User: Which surface of the hydrogenase maturation factor HypA, from Mycobacteriaceae, does this antibody Fv cover in the modelled complexes?

Target sequence: MHELSLCEAIAGVVKDHADGRHVDVVRVRVGALRQVVPESLSFCWTLVRDAEDMPDAELELECVGAEVRCRACGGQSEITSPWSIWCPECDSSDVEVLHGNEFLVTSLDVS

Starting Fv: VH: QVQLVESGGGVVQPGRSLRLSCASSGFTFSDYNMHWVRQPPGKGLEWVAFIHKDGIIIYYSDSVKGRFTISRDNSKNTVYLQMNSLRAEDTALYYCARDEKETGPGIVMAYWGQGTLVTVSS VL: EIVLTQSPSSLSASVQDRVTITCRASQVIKNRLAWFQQKPGKAPKLLIYAADKLQSGVPSRFRGSGSGTDFTLTISSLQPEDFATYYCQQYHEFPLTFGGGTKVDIK

Computed backbone of the complex, before any changes:
């Protein structure tokens, strides 16, 4: 599953940074363009954390909306569909994603 | 000259996993988006997956979503396709493709590898 | 997802014939259509992008036209090396989709 694979990636990062300490909270920022269902990700995390010997680690999600800047017209806008990245003002495909592609562990609480 | 070389195909039973690799050369790999496309023997083309040059923006076809994972390692100039829970209908020649950043919209598959064959049968 | 319907599914033609292949999209895709050529045992080759723009290194006898939902690939004078299967492909939105293909055989 997409969410399961993402949780495995999270666990890898967490284990690298926890340095053997007990992990209490994992904070993850997820952009809308990642097409993640928060409930599914949280459920998959419960499976992965147990398999990776972090049974008490809780997942906290920050969801970030999708936003682009068009390099053709300079306009900055929110994406109306995550399935299309075309500029809504001038219909150019030459866009820069400003927000919405985030997927990172932002912090850990360890003990 | 742009080269894309797929590997990792083979014969496997249903429910098993395979990992495909696509090694690239002749261009700055980290500047380009990558695709996987498959073609069942004697049939048409089916787009499978897309990964953005930064490795974060990812799309899948509905037929593989949840079972396949595309990834890239820019330090090795390689894109991967992890295929889990394989089914008979996944039997196909799997192509790696690079987009055409400098002409047109940037997601047109301008360069293709030779393909690696995956056969899923009992 | 966007369905692309190609017509015809196959055709036979003689060298120097004018060949026309059509591709119809199930919804408006503007000009975000590409055409590919594939010979047996070979990877697809990009011919046309943005509906009517010729890819570098592709002979000028290939021409793309259309916008919105109706698109055409024309080969103005068919050559022996043009016997292949041709696919349209939309890149307007994900998932990316291909047409069913048109096989062009020598008469």
């Amino acid at each position: 599953m997409h969410e399961l694979s993402l949780c495995e990636a999270i666990a890898g990062v967490v284990k690298d940074h926890a340095d053997g300490r007990h992990v209490d909270v994992v904070r993850v920022r997820v952009g809308a363009l990642r097409q993640v269902v928060p409930e599914s990700l949280s459920f998959c995390w419960t499976l992965v954390r147990d398999a990776e010997d972090m049974p008490d680690a809780e997942l906290e999600l920050e969801c970030v909306g999708a936003e682009v800047r068009c390099r053709a017209c300079g306009g900055q806008s929110e994406i109306t569909s995550p399935w299309s990245i075309w500029c809504p003002e001038c219909d150019s495909s030459d866009v820069e994603v400003l927000h919405g592609n985030e997927f990172l562990v932002t912090s850990l609480d360890v003990s | 000259q742009v080269q894309l070389v797929e590997s990792g195909g083979g014969v496997v039973q249903p429910g098993r996993s395979l990992r495909l690799s696509c090694a690239s050369s002749g261009f700055t790999f980290s500047d380009y988006n990558m695709h996987w496309v498959r073609q069942p023997p004697g049939k048409g083309l089916e787009w499978v997956a897309f990964i953005h040059k930064d490795g974060i923006i990812i799309y899948y076809s509905d037929s593989v979503k949840g079972r396949f994972t595309i990834s890239r390692d820019n330090s090795k100039n390689t894109v991967y396709l992890q295929m889990n829970s394989l089914r008979a209908e996944d039997t196909a020649l799997y192509y790696c493709a690079r987009d055409e950043k400098e002409t047109g919209p940037g997601i047109v598959m301008a360069y293709w590898g030779q393909g690696t064959l995956v056969t899923v049968s009992s | 997802e966007i369905v692309l319907t190609q017509s015809p599914s196959s055709l036979s033609a003689s060298v120097q014939d004018r060949v026309t292949i059509t591709c119809r999209a199930s919804q408006v895709i503007k000009n975000r259509l590409a055409w590919f050529q594939q010979k047996p045992g070979k990877a697809p080759k990009l011919l046309i992008y943005a509906a009517d723009k010729l890819q570098s290194g592709v002979p000028s006898r290939f021409r793309g036209s259309g916008s919105g939902t109706d698109f055409t690939l024309t080969i103005s004078s068919l050559q022996p090396e043009d016997f292949a299967t041709y696919y349209c492909q939309q890149y307007h939105e994900f998932p990316l989709t291909f047409g069913g293909g048109t096989k062009v055989d020598i008469k």

Model: Mostly loops, including target R71 to C73, P82 to W86, C90 to D94 and N101, along with helix residues L33 and R34 and strand residues V95 and V97. Numbering is sequential along each chain, with no antibody scheme. All structures and binding effects here are predictions, so experiments might show otherwise. Each design is built on the template, the best sequence so far, beginning with your Fv.

User: What is the expected affinity change for the VL Y91→E + E93→D + F94→Y variant?

Model: A decrease. These replacements make CDR-L3 more acidic and polar. Neither this design nor the starting Fv settles into a reliable pose, so contacts cannot explain the drop. The template stays.

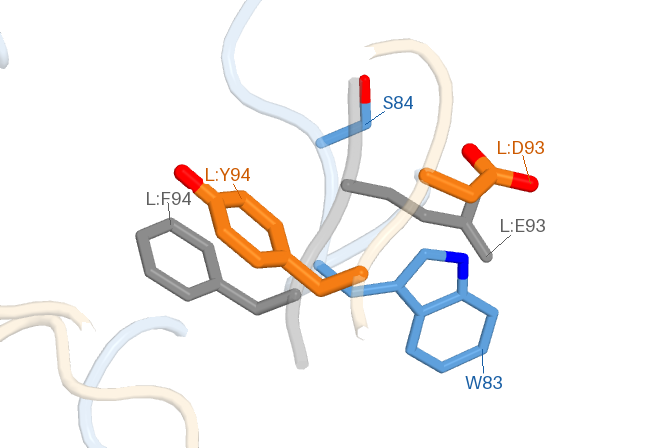
VL F94→Y and E93→D beside target W83 and S84, with old side chains gray, new ones orange and target residues blue. The close-ups each come from a single predicted structure, whose polar contacts are dashed; some don't hold up in repeat predictions, and the text doesn't count them.

User: Should VH I56→W + VL H92→P be avoided?

Model: Yes, predicted binding drops. Tryptophan adds bulk to CDR-H2, and proline restricts the CDR-L3 backbone. Either might hurt, but there is still no dependable pose to judge from, and neither is kept.

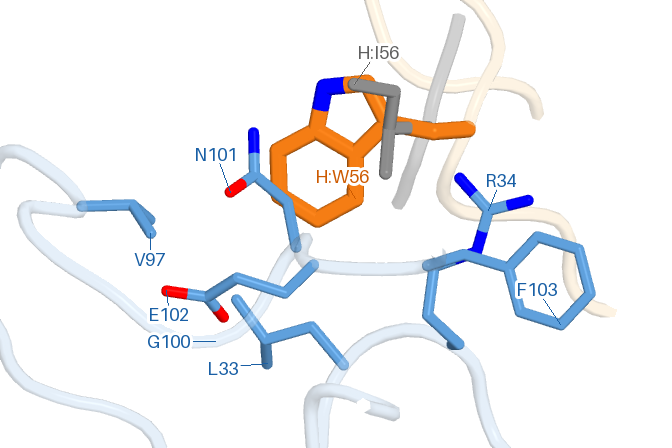
VH I56→W among target L33, R34, V97 and N101.

User: Gain, loss or no change from VH D54→K + VH Y59→H + VL F94→I?

Model: A predicted loss. CDR-H2 has a charge reversed and a ring made smaller, while CDR-L3 gives up an aromatic side chain. Placement on the target is uncertain before and after, leaving the cause open. The template is unchanged.

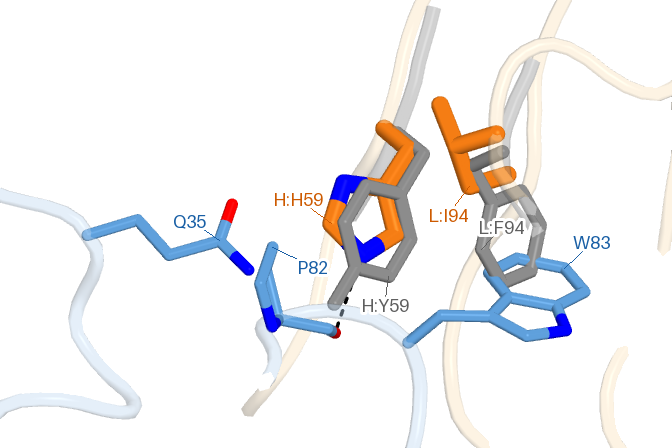
VH Y59→H and VL F94→I near target Q35, P82 and W83, with the old binder overlaid on the new pose.

User: How is affinity expected to change with VH I56→L + G104→A?

Model: Hardly at all. Both replacements are modest, reshaping a hydrophobic side chain in CDR-H2 and adding a methyl group in CDR-H3. No trustworthy pose emerges, and the starting Fv remains the template.

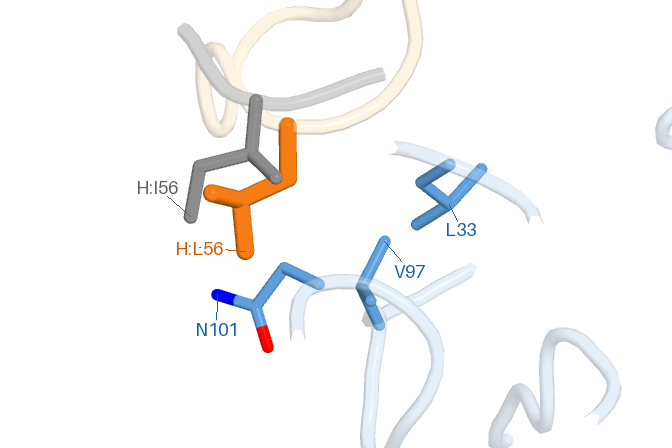
VH I56→L near target L33, V97 and N101, with the old binder overlaid on the new pose.

User: Should VL Y91→K be avoided?

Model: No, it boosts predicted binding. The Fv now has a well-defined pose, in which VL K91 in CDR-L3 makes a backbone hydrogen bond to target W86. As the only replacement, it earns the credit, although a backbone bond does not explain why lysine is preferred. A flexible, positive side chain may suit this loop, which carries the acidic target D91, better than a bulky ring does. VL K91 joins the template.

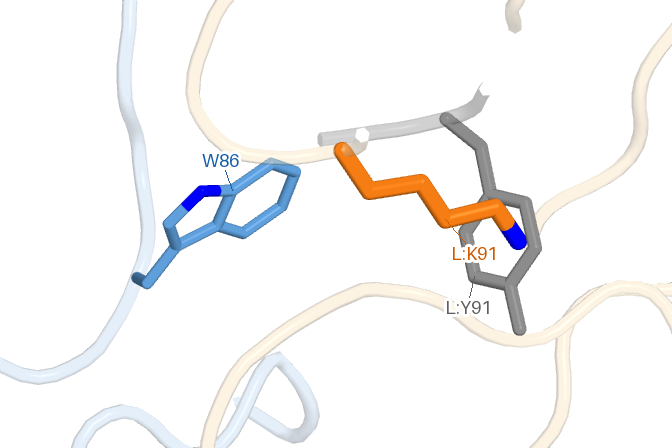
VL Y91→K beside target W86.

User: Gain, loss or no change from VH E100→N + P105→G?

Model: Loss, by prediction. In the template these CDR-H3 residues only graze the target, VH E100 at target S93 and VH P105 at target C90 and D91, yet the new design has no reliable pose. Such light contacts explain little. Glycine may loosen a loop that proline holds in shape, or the lost charge may matter. The template keeps both original residues.

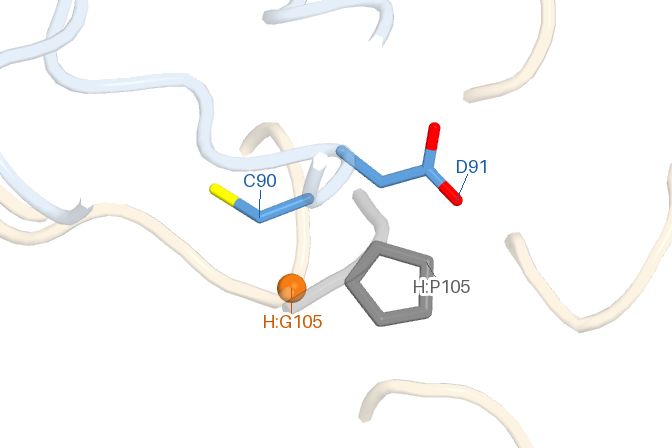
VH P105→G near target C90 and D91, with the variant overlaid on the earlier design's pose.

User: What affinity change is expected for VL R32→Y + H92→L?

Model: None to speak of. VL R32 in CDR-L1 rests against target D91 and forms a salt bridge with it. Tyrosine keeps that packing, substitutes a hydrogen bond for the bridge and also reaches target W86. In CDR-L3, VL L92 retains the histidine's backbone hydrogen bond to target S84 and adds one to target W86. The new contacts may roughly offset the lost charge pairing. The template stays as it is.

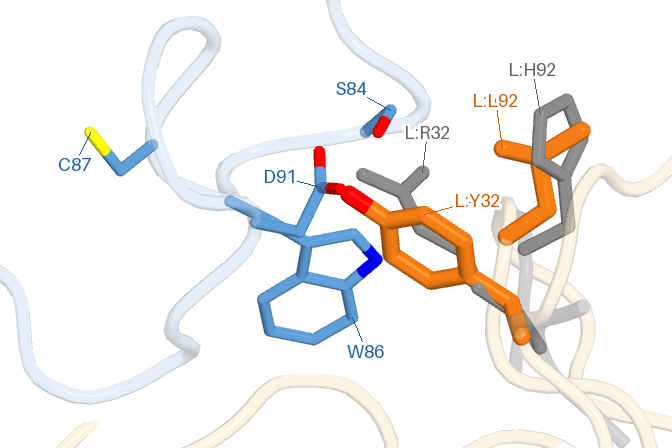
VL R32→Y and H92→L with target S84, W86 and D91.

User: Is VH K53→I + I58→T something to avoid?

Model: No, predicted binding rises greatly. In CDR-H2, VH K53 forms a salt bridge with target D94 but also lies close to the positive target R71. Isoleucine removes both the attraction and the repulsion, and just brushes target R71 and V95. VH T58 keeps the backbone hydrogen bond to target Q35 that isoleucine makes there.

Elsewhere, VH D31 gains a salt bridge and a backbone hydrogen bond to target R71, and VH H52 settles against target V97, while VL H92 loses its bond to target S84. Relief of the repulsion at target R71 is a plausible cause, though neither replacement is tested alone. Both enter the template.

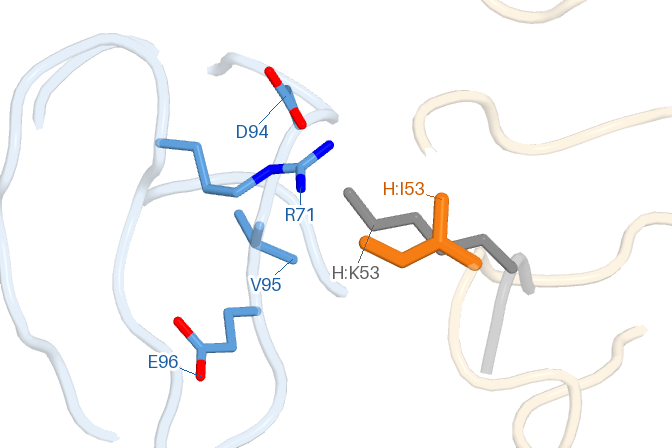
VH K53→I with target R71, D94 and V95.

User: Gain, loss or no change from VH H52→L + VH I57→F + VL H92→F?

Model: A large predicted loss. VH H52 in CDR-H2 lies against target I85 and V97 and hydrogen-bonds to the backbone of target V95. Leucine's side chain cannot make that bond and only skims target S93, V95 and V97. At VH 57, phenylalanine keeps contact with target L33 but trades target N101 for I85. VL 92 goes from a backbone hydrogen bond with target W86 to a faint touch.

The effects spread through CDR-H2: VH D54 loses its hydrogen bond to target N101, VH Y59 leaves target I85, and VH I56 shifts from target R34 to V97. The whole loop seems to fit less well, and the template is retained.

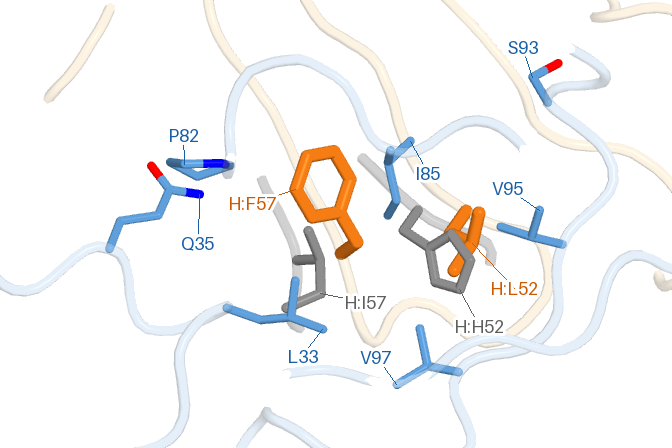
VH I57→F and H52→L among target L33, I85, S93, V95 and V97.

User: What is the expected affinity change for VH Y59→L + VH D99→S + VL E93→S?

Model: A large decrease. In the template, VH Y59 in CDR-H2 nestles against target Q35 and I85 and hydrogen-bonds to the backbone of target P82. VH D99 in CDR-H3 hydrogen-bonds to target S93, and VL E93 leans on target W83. All the new side chains are shorter and may fall short of these partners, but the pose becomes too uncertain to tell. None is kept.

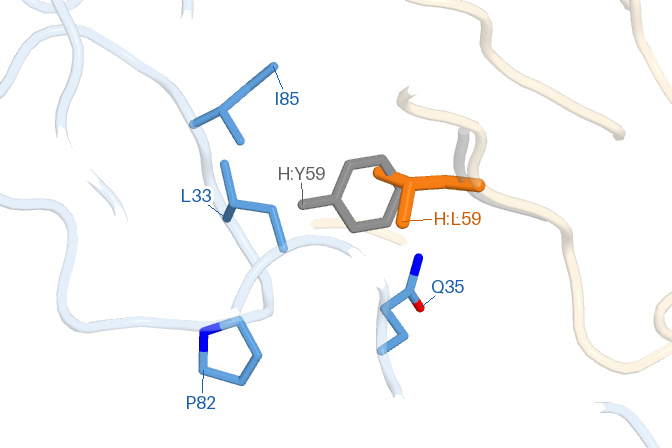
VH Y59→L near target Q35, P82 and I85, with the variant overlaid on the earlier design's pose.

User: Should VH D54→T + T58→N + G104→R be avoided?

Model: Yes, as a set, since computed binding drops sharply. The template has VH D54 hydrogen-bonded to target N101, the VH T58 backbone bonded to target Q35, and VH G104 lightly touching target C90, D91 and S92. The new design cannot be placed reliably. It may disturb the polar contacts of CDR-H2, but the replacements cannot be judged separately. The template stands.

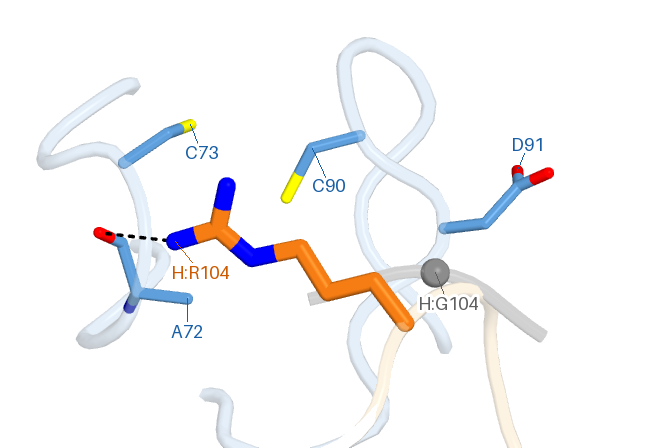
VH G104→R with target A72, C73, C90 and D91.

User: Gain, loss or no change from VH D31→W + Y59→L?

Model: A large loss is predicted. Tryptophan in CDR-H1 cannot reproduce the salt bridge from VH D31 to target R71. Leucine lacks both the tyrosine ring that meets target Q35 and I85 and the hydroxyl that reaches target P82. No dependable pose remains, and either replacement could be responsible. The template is unchanged.

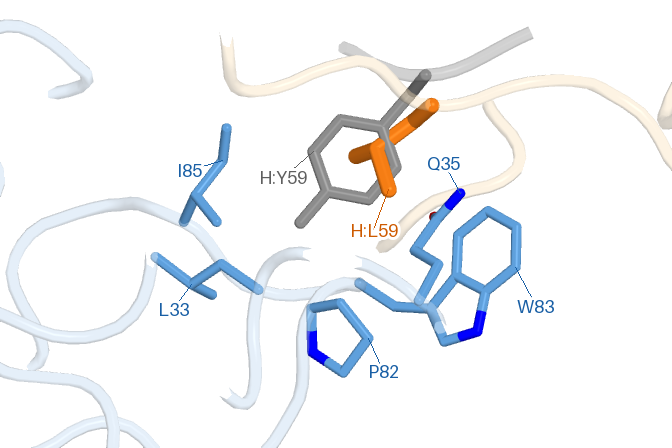
VH Y59→L with target Q35, P82, W83 and I85.

User: How is affinity expected to change with VH F50→L + I56→E + Y59→H?

Model: It falls steeply. In the template's CDR-H2, VH F50 sits against target I85, VH I56 against target R34 and N101, and VH Y59 against target Q35 and I85. Shrinking the aromatics and putting a charge at a packing position may undermine this patch. Glutamate could in principle pair with target R34, but no reliable pose supports that. The template stays.

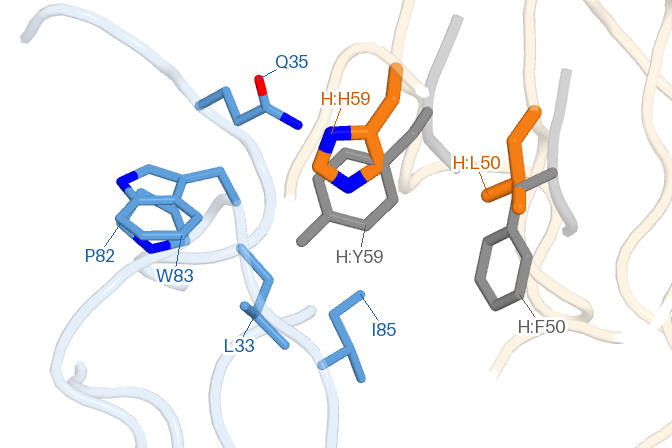
VH Y59→H and F50→L near target L33, Q35, P82 and I85.

User: Should VH Y59→Q + VL R32→Q + VL E93→T be avoided?

Model: Yes, modelled binding drops. VH Q59 preserves the hydrogen bond to the target P82 backbone, but rests on target W83 instead of Q35 and I85. VL Q32 contacts target D91 without arginine's salt bridge. VL T93 stays against target W83, and VL F94 picks up target I85. The missing ring or charge may outweigh the new packing. Nothing is carried forward.

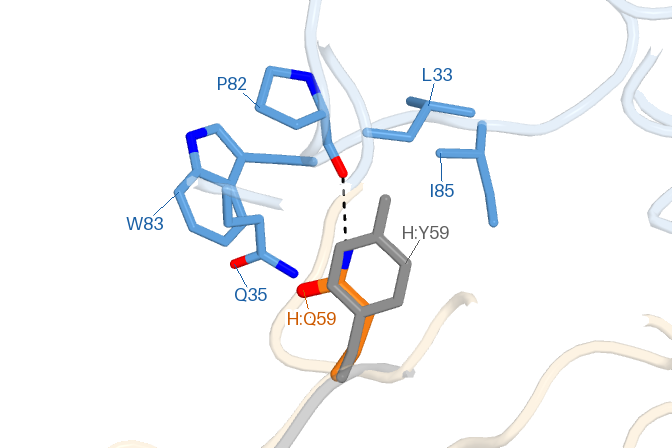
VH Y59→Q with target Q35, P82, W83 and I85.

User: Gain, loss or no change from VH D31→V + I53→D + G104→R?

Model: A predicted gain. VH V31 gives up aspartate's bonds to target R71 and only grazes target R71 and D94. VH D53 takes over the salt bridge to target R71, which isoleucine merely brushes, although it also lies near the negative target D94. VH R104 makes only light contact, like the glycine, now with target A72, C73 and C90.

Elsewhere, VH K101 gains a salt bridge with target D94, VH F50 meets target W86, and VH H52 adds packing against target V95. Moving the acid from VH 31 to VH 53 may seat the Fv more snugly, but no single replacement can be credited. All three are kept.

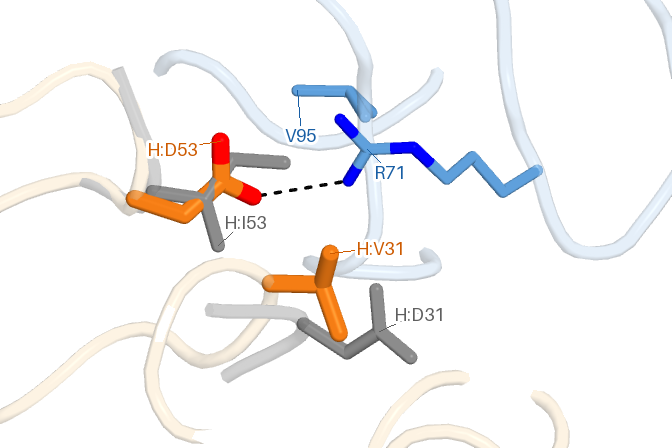
VH D31→V and I53→D with target R71 and V95.

User: Which design is best overall?

Model: This last one, which carries VH D31→V + K53→D + I58→T + G104→R and VL Y91→K. Its predicted binding is far better than that of the starting Fv, and its interface is modelled with confidence.

Final Fv: VH: QVQLVESGGGVVQPGRSLRLSCASSGFTFSVYNMHWVRQPPGKGLEWVAFIHDDGIITYYSDSVKGRFTISRDNSKNTVYLQMNSLRAEDTALYYCARDEKETRPGIVMAYWGQGTLVTVSS VL: EIVLTQSPSSLSASVQDRVTITCRASQVIKNRLAWFQQKPGKAPKLLIYAADKLQSGVPSRFRGSGSGTDFTLTISSLQPEDFATYYCQQKHEFPLTFGGGTKVDIK

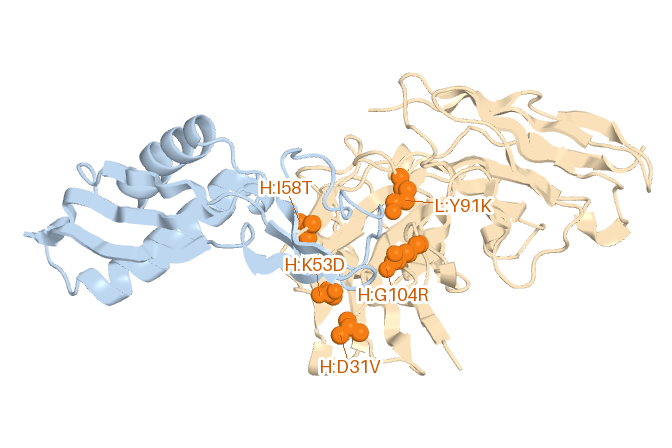
The whole final complex, with the target pale blue, the binder pale orange and side chains that differ from the start as orange spheres.

User: What does this target want from a binder?

Model: The predictions favor an aromatic and hydrophobic CDR-H2, with VH F50, H52, I56, I57 and Y59 spread over target L33, R34, Q35, I85, W86, V95 and V97. VH H52 and Y59 combine ring packing with hydrogen bonds to the target backbone, while VH D54 and the VH T58 backbone add polar links. VH V108 and VL K91, E93 and F94 cover target W83 and W86, and lysine over tyrosine at VL 91 is the only preference isolated by a single replacement.

They also favor matched charges: an acid at VH 53 for target R71, VH K101 for target D94, and VL R32 for target D91, though tyrosine is tolerated there alongside VL L92.

The cautions rest on combined replacements, so they are less certain. The predictions argue against a positive charge at VH 53, glycine in place of VH P105, leucine at VH 50 or 52 and, most consistently, replacing VH Y59, where every design with histidine, leucine or glutamine fares worse.